# Reading swaps in a minibinder against RadC

The target is the DNA repair protein RadC from Alcaligenaceae, or possibly one domain of it.

Target sequence: MNRPAVVRDFCISLLSHEVVEKCLLLLVNTRHQLIHHEEASRGTLNQTAVYPREIAATALRHNAWGVILAHNHPSGLAQPSLADIQLTQQLRRGLALLDIRLVDHIIVAGATAISLAELGKL

Starting binder: QLDLSKYNPYQQEVLLALDELFGIYAIAMRNATSPEERAAIQRRFNRAQRRLERRFYREFGLPEPQ

The predicted pose of the binder on its target:
């Protein structure tokens, strides 16, 4: 998981066909190797339920150095919303209290993916 | 529910504080009906998050992130 293209392709493979918003949690070690991935809890179709306590607890349980978030936009538009950016920044600050890095947030729309880190929106 | 016995006391306090802060935020945002309401909720959340961070950095002597 230490190359952006590898992360994007993995996220696309898991999310490109989803017709509802779905969130993935990817856990990495200091060498950026994937040590665990799981589907995070989600709420209704109108918003993705992201639960910082659960993300943090899972990361601690696996001794993760960092986390990568991914979710899809069923609309087909990969552009991050203001809400996506705000949640990402809020989560990053919360995880930092536990010395857990939010490495990136990937948005998948169809066969495309956008990295918030590459956009400078972390 | 989350089994807190597997975490040290500092980790337990942070996990519980994050749960409370983000839980209140999520409920408030779900119930908001206008952009003005969402902006107000976001300002309240930002203040609460800064207070939470200040508490933990001060109480536990942690360096603030840059």
């Amino acid at each position: 998981m230490n190359r952006p293209a590898v992360v994007r392709d993995f996220c696309i493979s898991l999310l490109s066909h989803e017709v509802v918003e779905k969130c993935l949690l990817l856990l990495v070690n200091t060498r950026h190797q994937l040590i665990h991935h799981e589907e995070a809890s989600r709420g209704t179709l109108n918003q993705t339920a992201v639960y910082p306590r659960e993300i943090a607890a899972t990361a601690l349980r696996h001794n993760a150095w960092g986390v990568i978030l991914a979710h899809n936009h069923p609309s087909g538009l990969a552009q991050p919303s203001l809400a996506d950016i705000q949640l990402t920044q809020q989560l990053r600050r919360g995880l930092a209290l536990l010395d857990i890095r939010l490495v990136d947030h990937i948005i998948v729309a169809g066969a495309t993916a956008i990295s918030l880190a590459e956009l400078g929106k972390l | 529910q989350l089994d807190l016995s597997k975490y040290n006391p500092y980790q337990q306090e942070v996990l519980l504080a994050l749960d409370e802060l983000f839980g209140i935020y999520a409920i408030a945002m779900r119930n908001a009906t206008s952009p003005e309401e969402r902006a107000a909720i976001q300002r309240r959340f930002n203040r609460a998050q800064r207070r939470l961070e200040r508490r933990f950095y001060r109480e536990f002597g942690l360096p603030e992130p840059q």

Every structure and binding outcome here is a computed prediction, not a measurement.

## 1. Y10R/I41V/L52A

Which binds more strongly, the mutant Y10R/I41V/L52A or the starting design? The start is predicted to be far stronger and remains the running best. In the binder's first helix, Tyr10 hydrogen-bonds to the backbone of target Leu97, which arginine only grazes. In its second helix, Ala52 gives up a faint touch on the same leucine, and position 41 has no lasting contact either way.

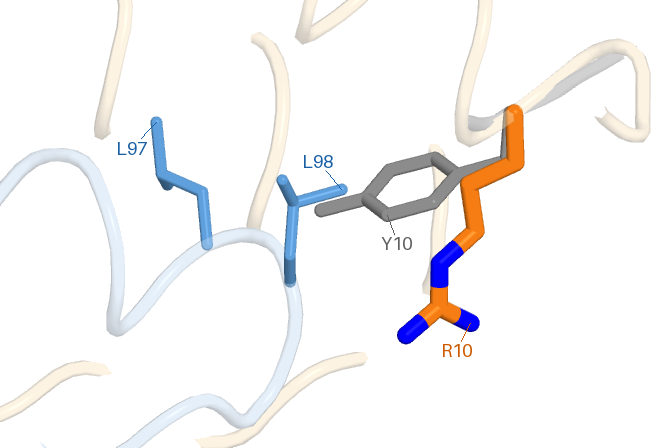
Y10R near target Leu97 and Leu98, with the old side chain gray, the new one orange and the target's residues blue. The close-ups each come from a single predicted structure, whose polar contacts are dashed; the text goes by what most predictions agree on, which may be fewer bonds.

## 2. Y10R

Does Y10R alone help or hurt? It hurts predicted binding badly, and the mutant cannot be placed reliably on the target. This swap is therefore enough to damage the starting design. Losing the hydrogen bond to target Leu97 may matter in this sequence, but there is no dependable structure to confirm it.

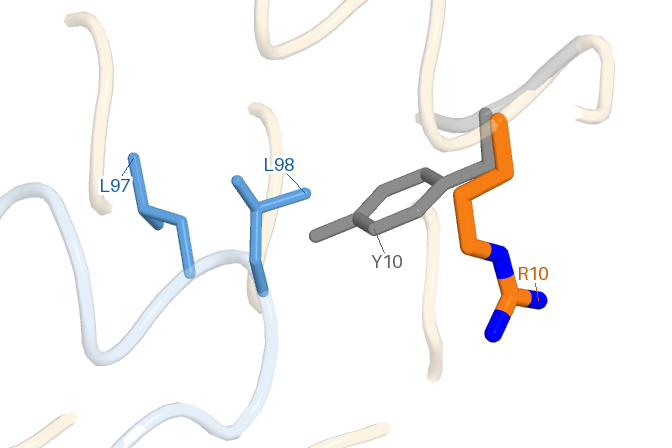
Y10R beside target Leu97 and Leu98.

## 3. Y25E/E53R/Y57F

What does Y25E/E53R/Y57F do to binding strength? Predicted strength falls sharply, and no trustworthy complex emerges. In the running best, Tyr25 hydrogen-bonds to target Gln90, Glu53 forms a salt bridge with target Arg93, and Tyr57 rests on target Leu97. Putting one arginine opposite another plausibly causes repulsion, though any of the swaps could contribute.

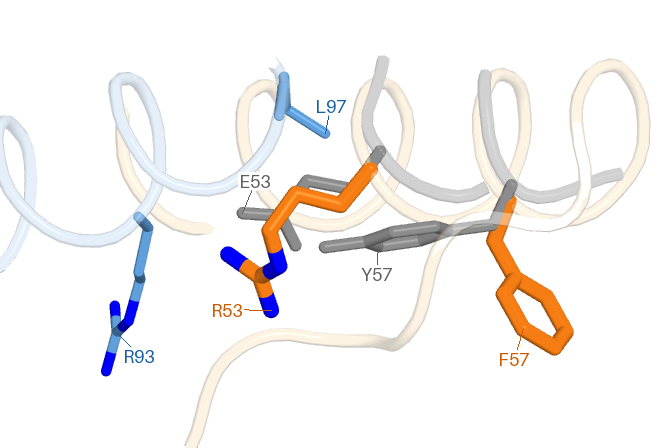
E53R and Y57F with target Arg93 and Leu97.

## 4. Y7F/Q42I/Q49F

Is Y7F/Q42I/Q49F a good idea or a bad one? Neither, really: predicted binding holds steady, and the start is kept. In the binder's opening loop, Phe7 loses tyrosine's bond to the backbone of target Ala57 but lies against Ala57, Leu60 and Arg61. Binder positions 25, 42 and 49 all lose hydrogen bonds to target Gln90, while Phe49 covers target Arg93 and Gly94. Added nonpolar contact may offset the missing bonds.

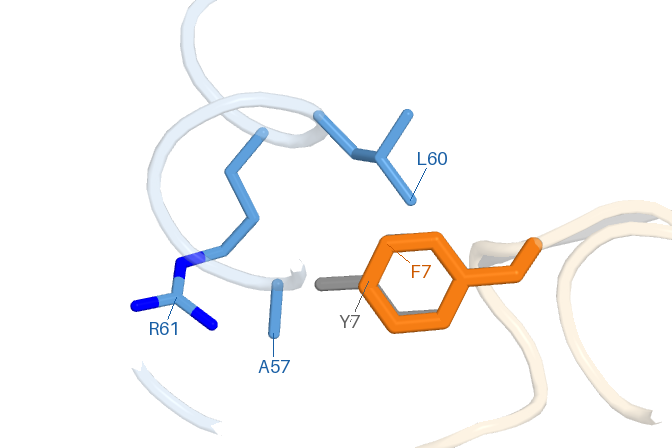
Y7F with target Ala57, Leu60 and Arg61.

## 5. L18M

How does L18M rank against the running best? The mutant is predicted to be stronger and becomes the running best. Leu18, in the binder's first helix, touches target Gly94, whereas methionine also reaches target Pro52 and Ala56. Its longer, flexible side chain seems to fill the space between the target's helices better.

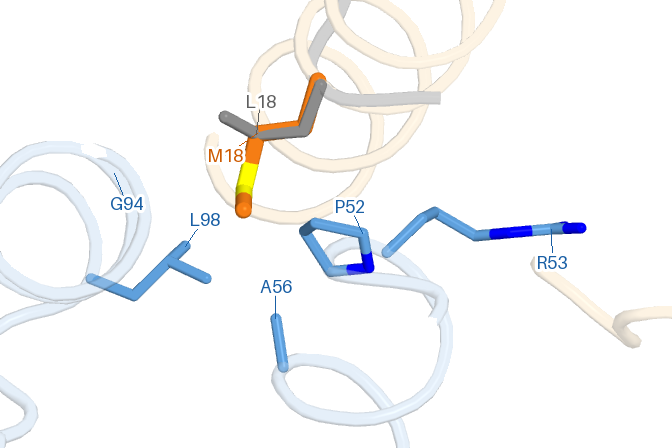
L18M among target Pro52, Arg53, Ala56, Gly94 and Leu98.

## 6. L2G/Y25R/F45Y

Does L2G/Y25R/F45Y help or hurt? It hurts, by the prediction. Glycine removes the binder loop's contact with target Arg53, and Arg25 bonds to target Gln86 in place of Gln90. Binder Tyr45 still leans on Gln90, but binder Gln42 and Gln49 lose their hydrogen bonds to it. A looser hold on that glutamine is one likely cost.

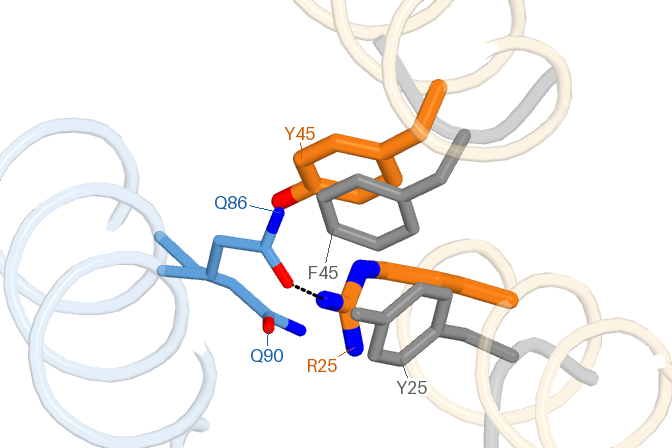
Y25R and F45Y with target Gln86 and Gln90.

## 7. F22L/R30F/Q49L

How does F22L/R30F/Q49L affect binding strength? Computed strength drops steeply, leaving the binder's placement uncertain. Before the swaps, Phe22 sits against target Pro52 and Gln90, Gln49 bonds to that glutamine's backbone, and Arg30 has no stable contact. Leucine offers neither a broad ring nor a side-chain hydrogen bond, so either leucine could be responsible.

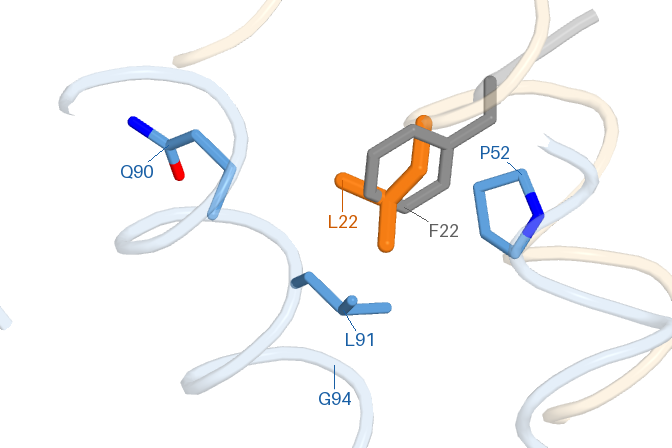
F22L near target Pro52, Gln90, Leu91 and Gly94.

## 8. Y7F/Y10R/D19G

Y7F/Y10R/D19G: good idea or bad? A good one: predicted affinity rises, and all three swaps are carried forward. Phe7 stays against target Ala57, Leu60 and Arg61 without tyrosine's hydrogen bonds. Arg10 loses hold of target Leu97, and Gly19 gives up a salt bridge to target Arg53, which binder Met18 now touches.

These contacts do not readily explain the gain. Y10R, so damaging in the starting design, is tolerated here, which shows how much a swap can depend on the surrounding sequence.

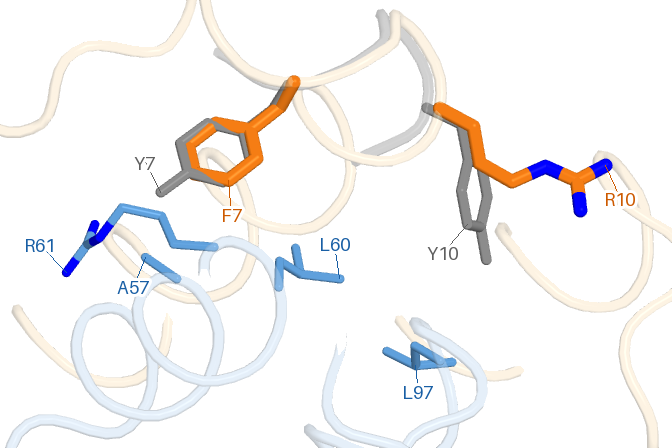
Y7F and Y10R with target Ala57, Leu60, Arg61 and Leu97.

## 9. F22M/R50T/Q66R

Which binds more strongly, F22M/R50T/Q66R or the running best? The running best, by a wide predicted margin. Met22 keeps the contact with target Pro52 but loses Gln90. Thr50 gains a hydrogen bond to target Arg93, and position 66, at the binder's tail, stays unengaged. Loss of the ring at position 22 is the natural suspect, though it is not isolated.

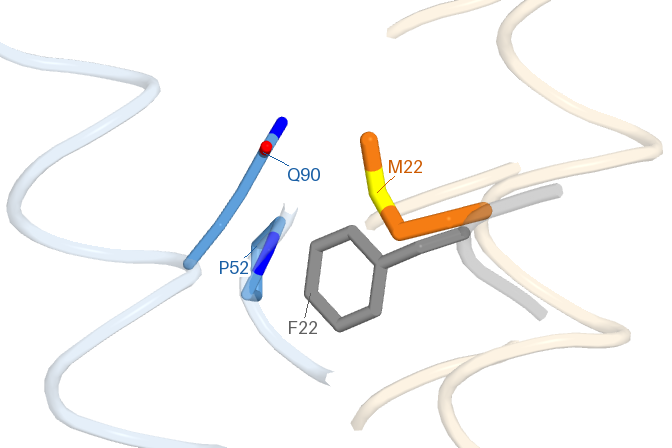
F22M with target Pro52 and Gln90.

## 10. I41A/Q42I/L52F

Does I41A/Q42I/L52F, all in the binder's second helix, help or hurt? It helps predicted binding and becomes the running best. Gln42 by now only brushes the target, whereas isoleucine settles against target Gln86. Phe52 puts a larger surface beside target Leu97, and Ala41 has no steady partner. Binder Phe22 also gains target Leu87. Better nonpolar packing is a reasonable reading, with the credit belonging to the set.

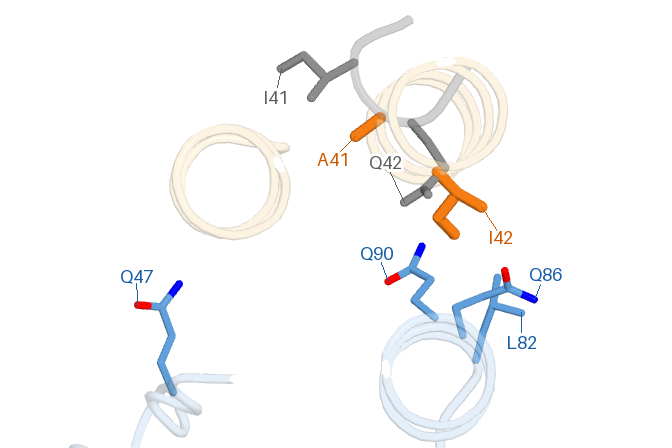
Q42I and I41A near target Gln47, Leu82, Gln86 and Gln90.

## 11. N46V/Q49F/Y57I

What is the impact of N46V/Q49F/Y57I? Modelled binding strength decreases. From the binder's second helix, Asn46 hydrogen-bonds to target Gln90 and Gln49 to its backbone. Neither replacement can do that, although Phe49 lies over target Arg93 and Gly94. Ile57 also retains little of tyrosine's contact with target Leu97, so several losses may contribute.

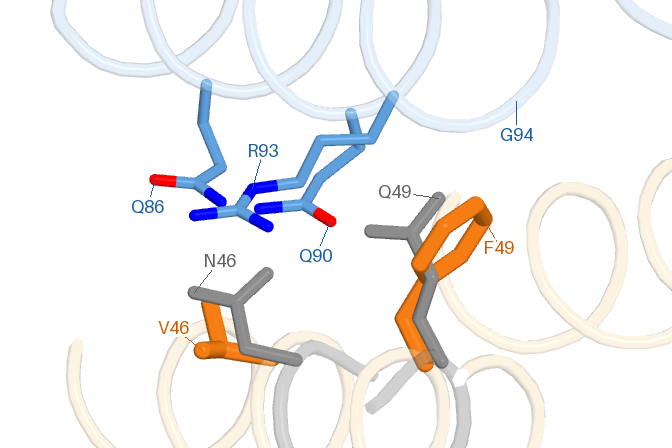
Q49F and N46V with target Gln86, Gln90, Arg93 and Gly94.

## 12. N46V/Q49F/P65I

Is N46V/Q49F/P65I a good move for binding? No, predicted binding drops. The same hydrogen bonds to target Gln90 disappear, while position 65 in the binder's tail has no regular contact before or after. With binder Tyr57 intact this time, suspicion falls on the swaps at 46 and 49.

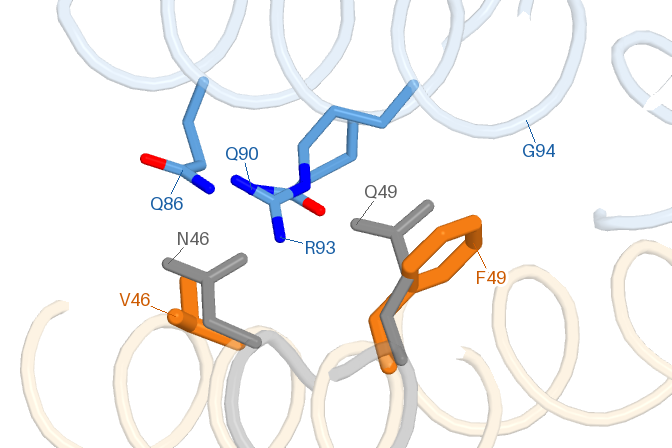
Q49F and N46V beside target Gln86, Gln90, Arg93 and Gly94.

## 13. L2H/V14S/Y25H

Between L2H/V14S/Y25H and the running best, which is stronger? The running best is predicted to be much stronger, and the mutant finds no convincing position. In the running best, Leu2 meets target Arg53 and Ala57, Val14 meets target Leu97 and Leu98, and Tyr25 meets target Gln90. More polar replacements probably suit these contacts poorly, especially a serine facing leucines.

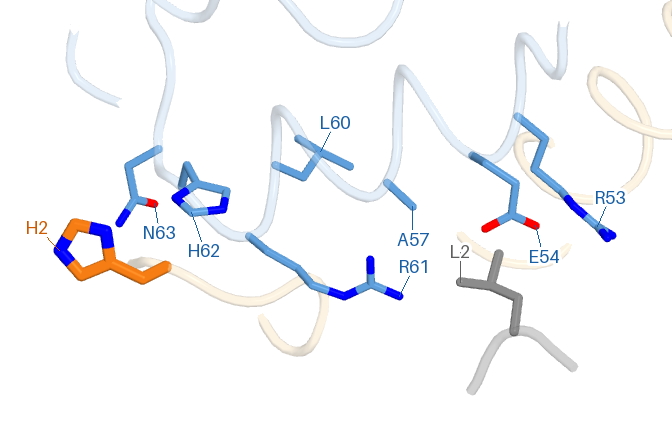
L2H, laid onto the earlier design's pose, near target Arg53, Glu54, Ala57, Leu60 and Arg61.

## 14. M18L/G19D/Y25H

Does M18L/G19D/Y25H help or hurt? It is predicted to hurt. Asp19 restores the salt bridge to target Arg53, but Leu18 lacks methionine's contact with target Ala56, and His25 hardly reaches target Gln90. The recovered charge pair apparently does not make up for the thinner packing.

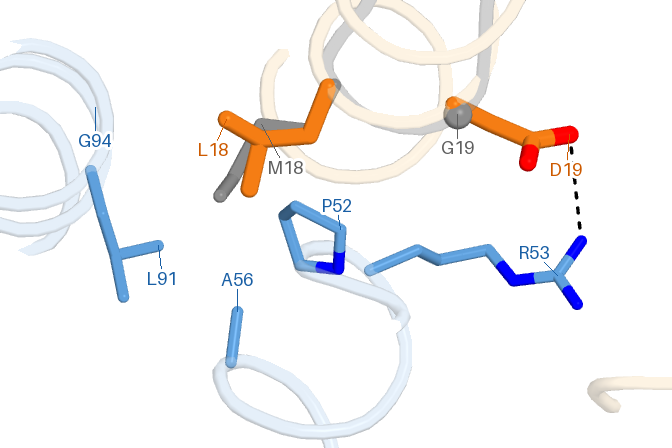
M18L and G19D with target Pro52, Arg53, Ala56, Leu91 and Gly94.

## 15. M18L/F22Y/E53Y

What happens to binding strength with M18L/F22Y/E53Y? It decreases greatly in the prediction. Leu18 keeps only target Arg53, and Tyr22 keeps only target Pro52. Tyr53 trades the salt bridge with target Arg93 for packing and a bond to the Gln90 backbone, which binder Gln49 loses. The new contacts seem a poor exchange for the old.

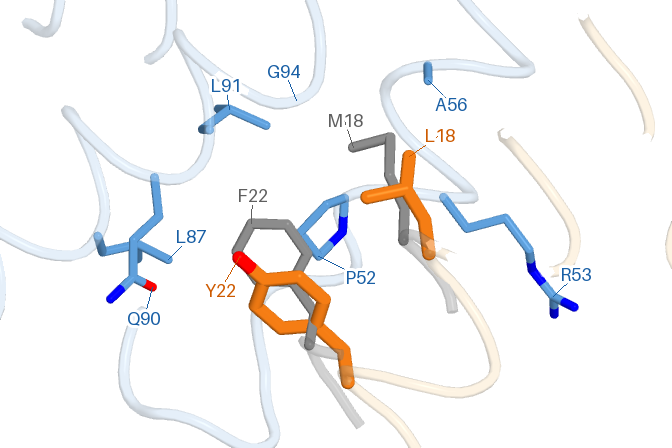
F22Y and M18L among target Pro52, Arg53, Ala56, Leu87, Gln90 and Gly94.

## 16. Q49F

Is Q49F by itself a good or bad idea? A bad one, as expected affinity falls. The ring touches target Arg93, Gly94 and Leu97 but cannot make glutamine's hydrogen bond to the backbone of target Gln90. Here that bond appears worth more than the added surface. In mutant 4, the companion swaps or the different background may have masked the cost.

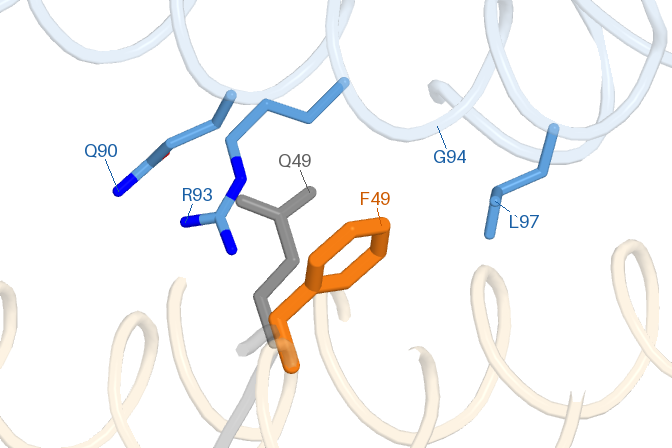
Q49F with target Gln90, Arg93, Gly94 and Leu97.

## 17. L2Y/V14I/F45R

Where does L2Y/V14I/F45R rank against the running best? Far below it in predicted binding. Tyr2 shifts from target Arg53 to Glu54, and Ile14 keeps valine's partners. Arg45 hydrogen-bonds to target Gln90 where phenylalanine lay against it, while binder Tyr25 and Ile42 lose their packing. Disruption around target Gln86 and Gln90 may explain part of the fall.

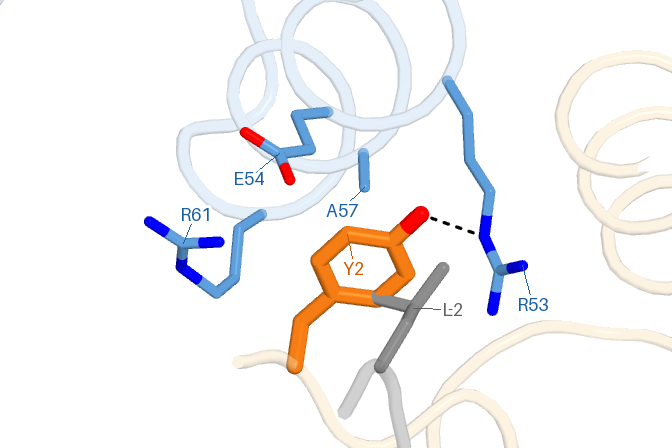
L2Y near target Arg53, Glu54, Ala57 and Arg61.

## 18. N46V

Does N46V alone help or hurt? It hurts computed binding. Valine only skims target Gln86 and Gln90, losing asparagine's hydrogen bond to the latter, and binder Tyr25 slips off Gln90 too. Binder Arg10 gains bonds to target Leu97 and Asp99 without rescuing the mutant. This suggests that position 46 needs a polar partner for Gln90.

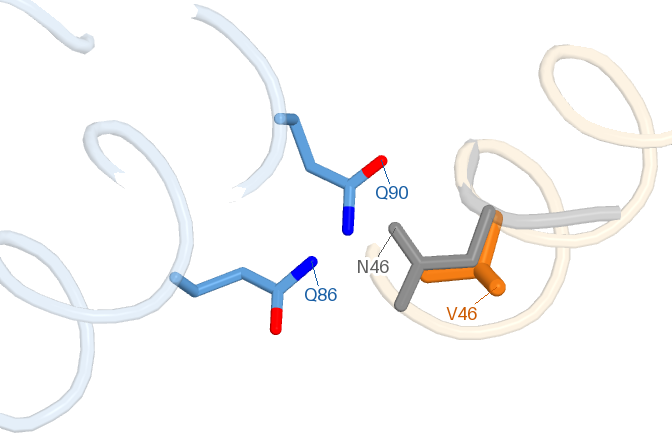
N46V with target Gln86 and Gln90.

## 19. L2E/M18W/M29E

How does L2E/M18W/M29E change binding strength? Predicted strength decreases. Glu2 replaces leucine's packing with a salt bridge to target Arg61 but sits near the like charge of target Glu54. Trp18 reaches target Leu91 and Leu95 while losing Arg53 and Ala56, and Glu29 stays marginal. Binder Phe22 and Tyr25 both leave target Gln90, perhaps displaced by the bulky tryptophan.

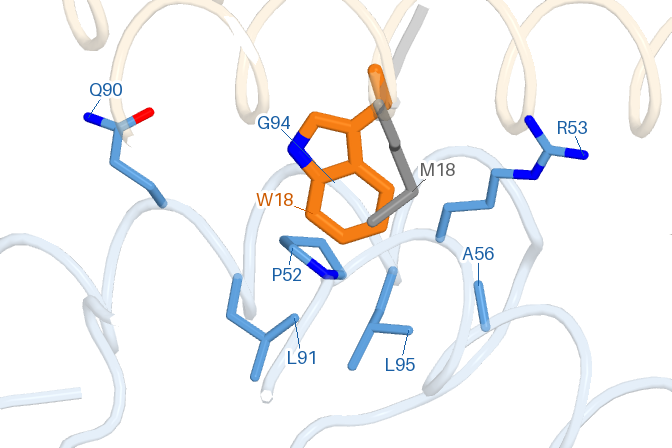
M18W among target Pro52, Arg53, Ala56, Gln90, Leu91, Gly94 and Leu95.

## The final design and what RadC wants

The overall best is mutant 10, which carries Y7F/Y10R/L18M/D19G/I41A/Q42I/L52F. It is predicted to bind far better than the start, with a confidently modelled interface.

Final binder: QLDLSKFNPRQQEVLLAMGELFGIYAIAMRNATSPEERAAAIRRFNRAQRRFERRFYREFGLPEPQ

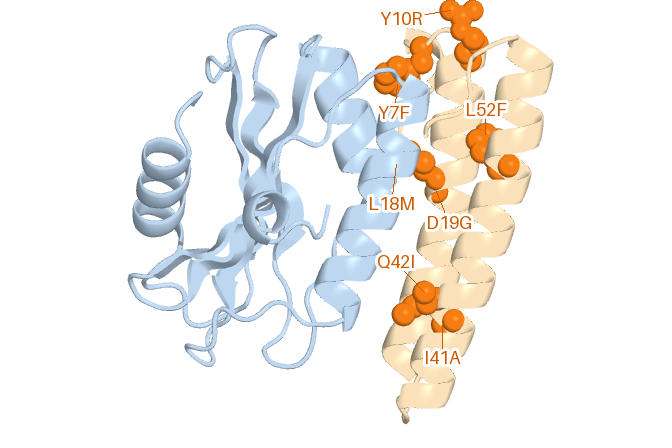
The whole final complex, with the target pale blue, the binder pale orange and the side chains that differ from the start as orange spheres.

The predictions favor a mostly nonpolar face laid across the target's helices. At binder position 18 they favor methionine, which reaches target Ala56 where leucine and tryptophan do not. At 22 they favor phenylalanine against target Pro52, Leu87 and Gln90: every mutant replacing it fares far worse, though always alongside other swaps.

Binder Leu2, Phe7 and Leu15 cover the target helix from Arg53 to Arg61, with binder Gln11 touching target Leu60 and Leu98. Binder Val14, Phe52, Phe56 and Tyr57 surround target Leu97, while binder Tyr25, Ile42 and Phe45 cover target Gln86 and Gln90.

Within that face, the predictions favor amide side chains at binder positions 46 and 49 to hydrogen-bond with target Gln90, each supported by a single swap. Less certainly, they favor binder Glu53 opposite target Arg93. The salt bridge from position 19 and the tyrosines at 7 and 10 can go together in the Met18 design, although Y10R alone is very costly at the start. The changes to avoid, by these predictions, are trading the bonds from 46 and 49 for nonpolar contact, and putting small or charged residues where the binder's packing side chains sit.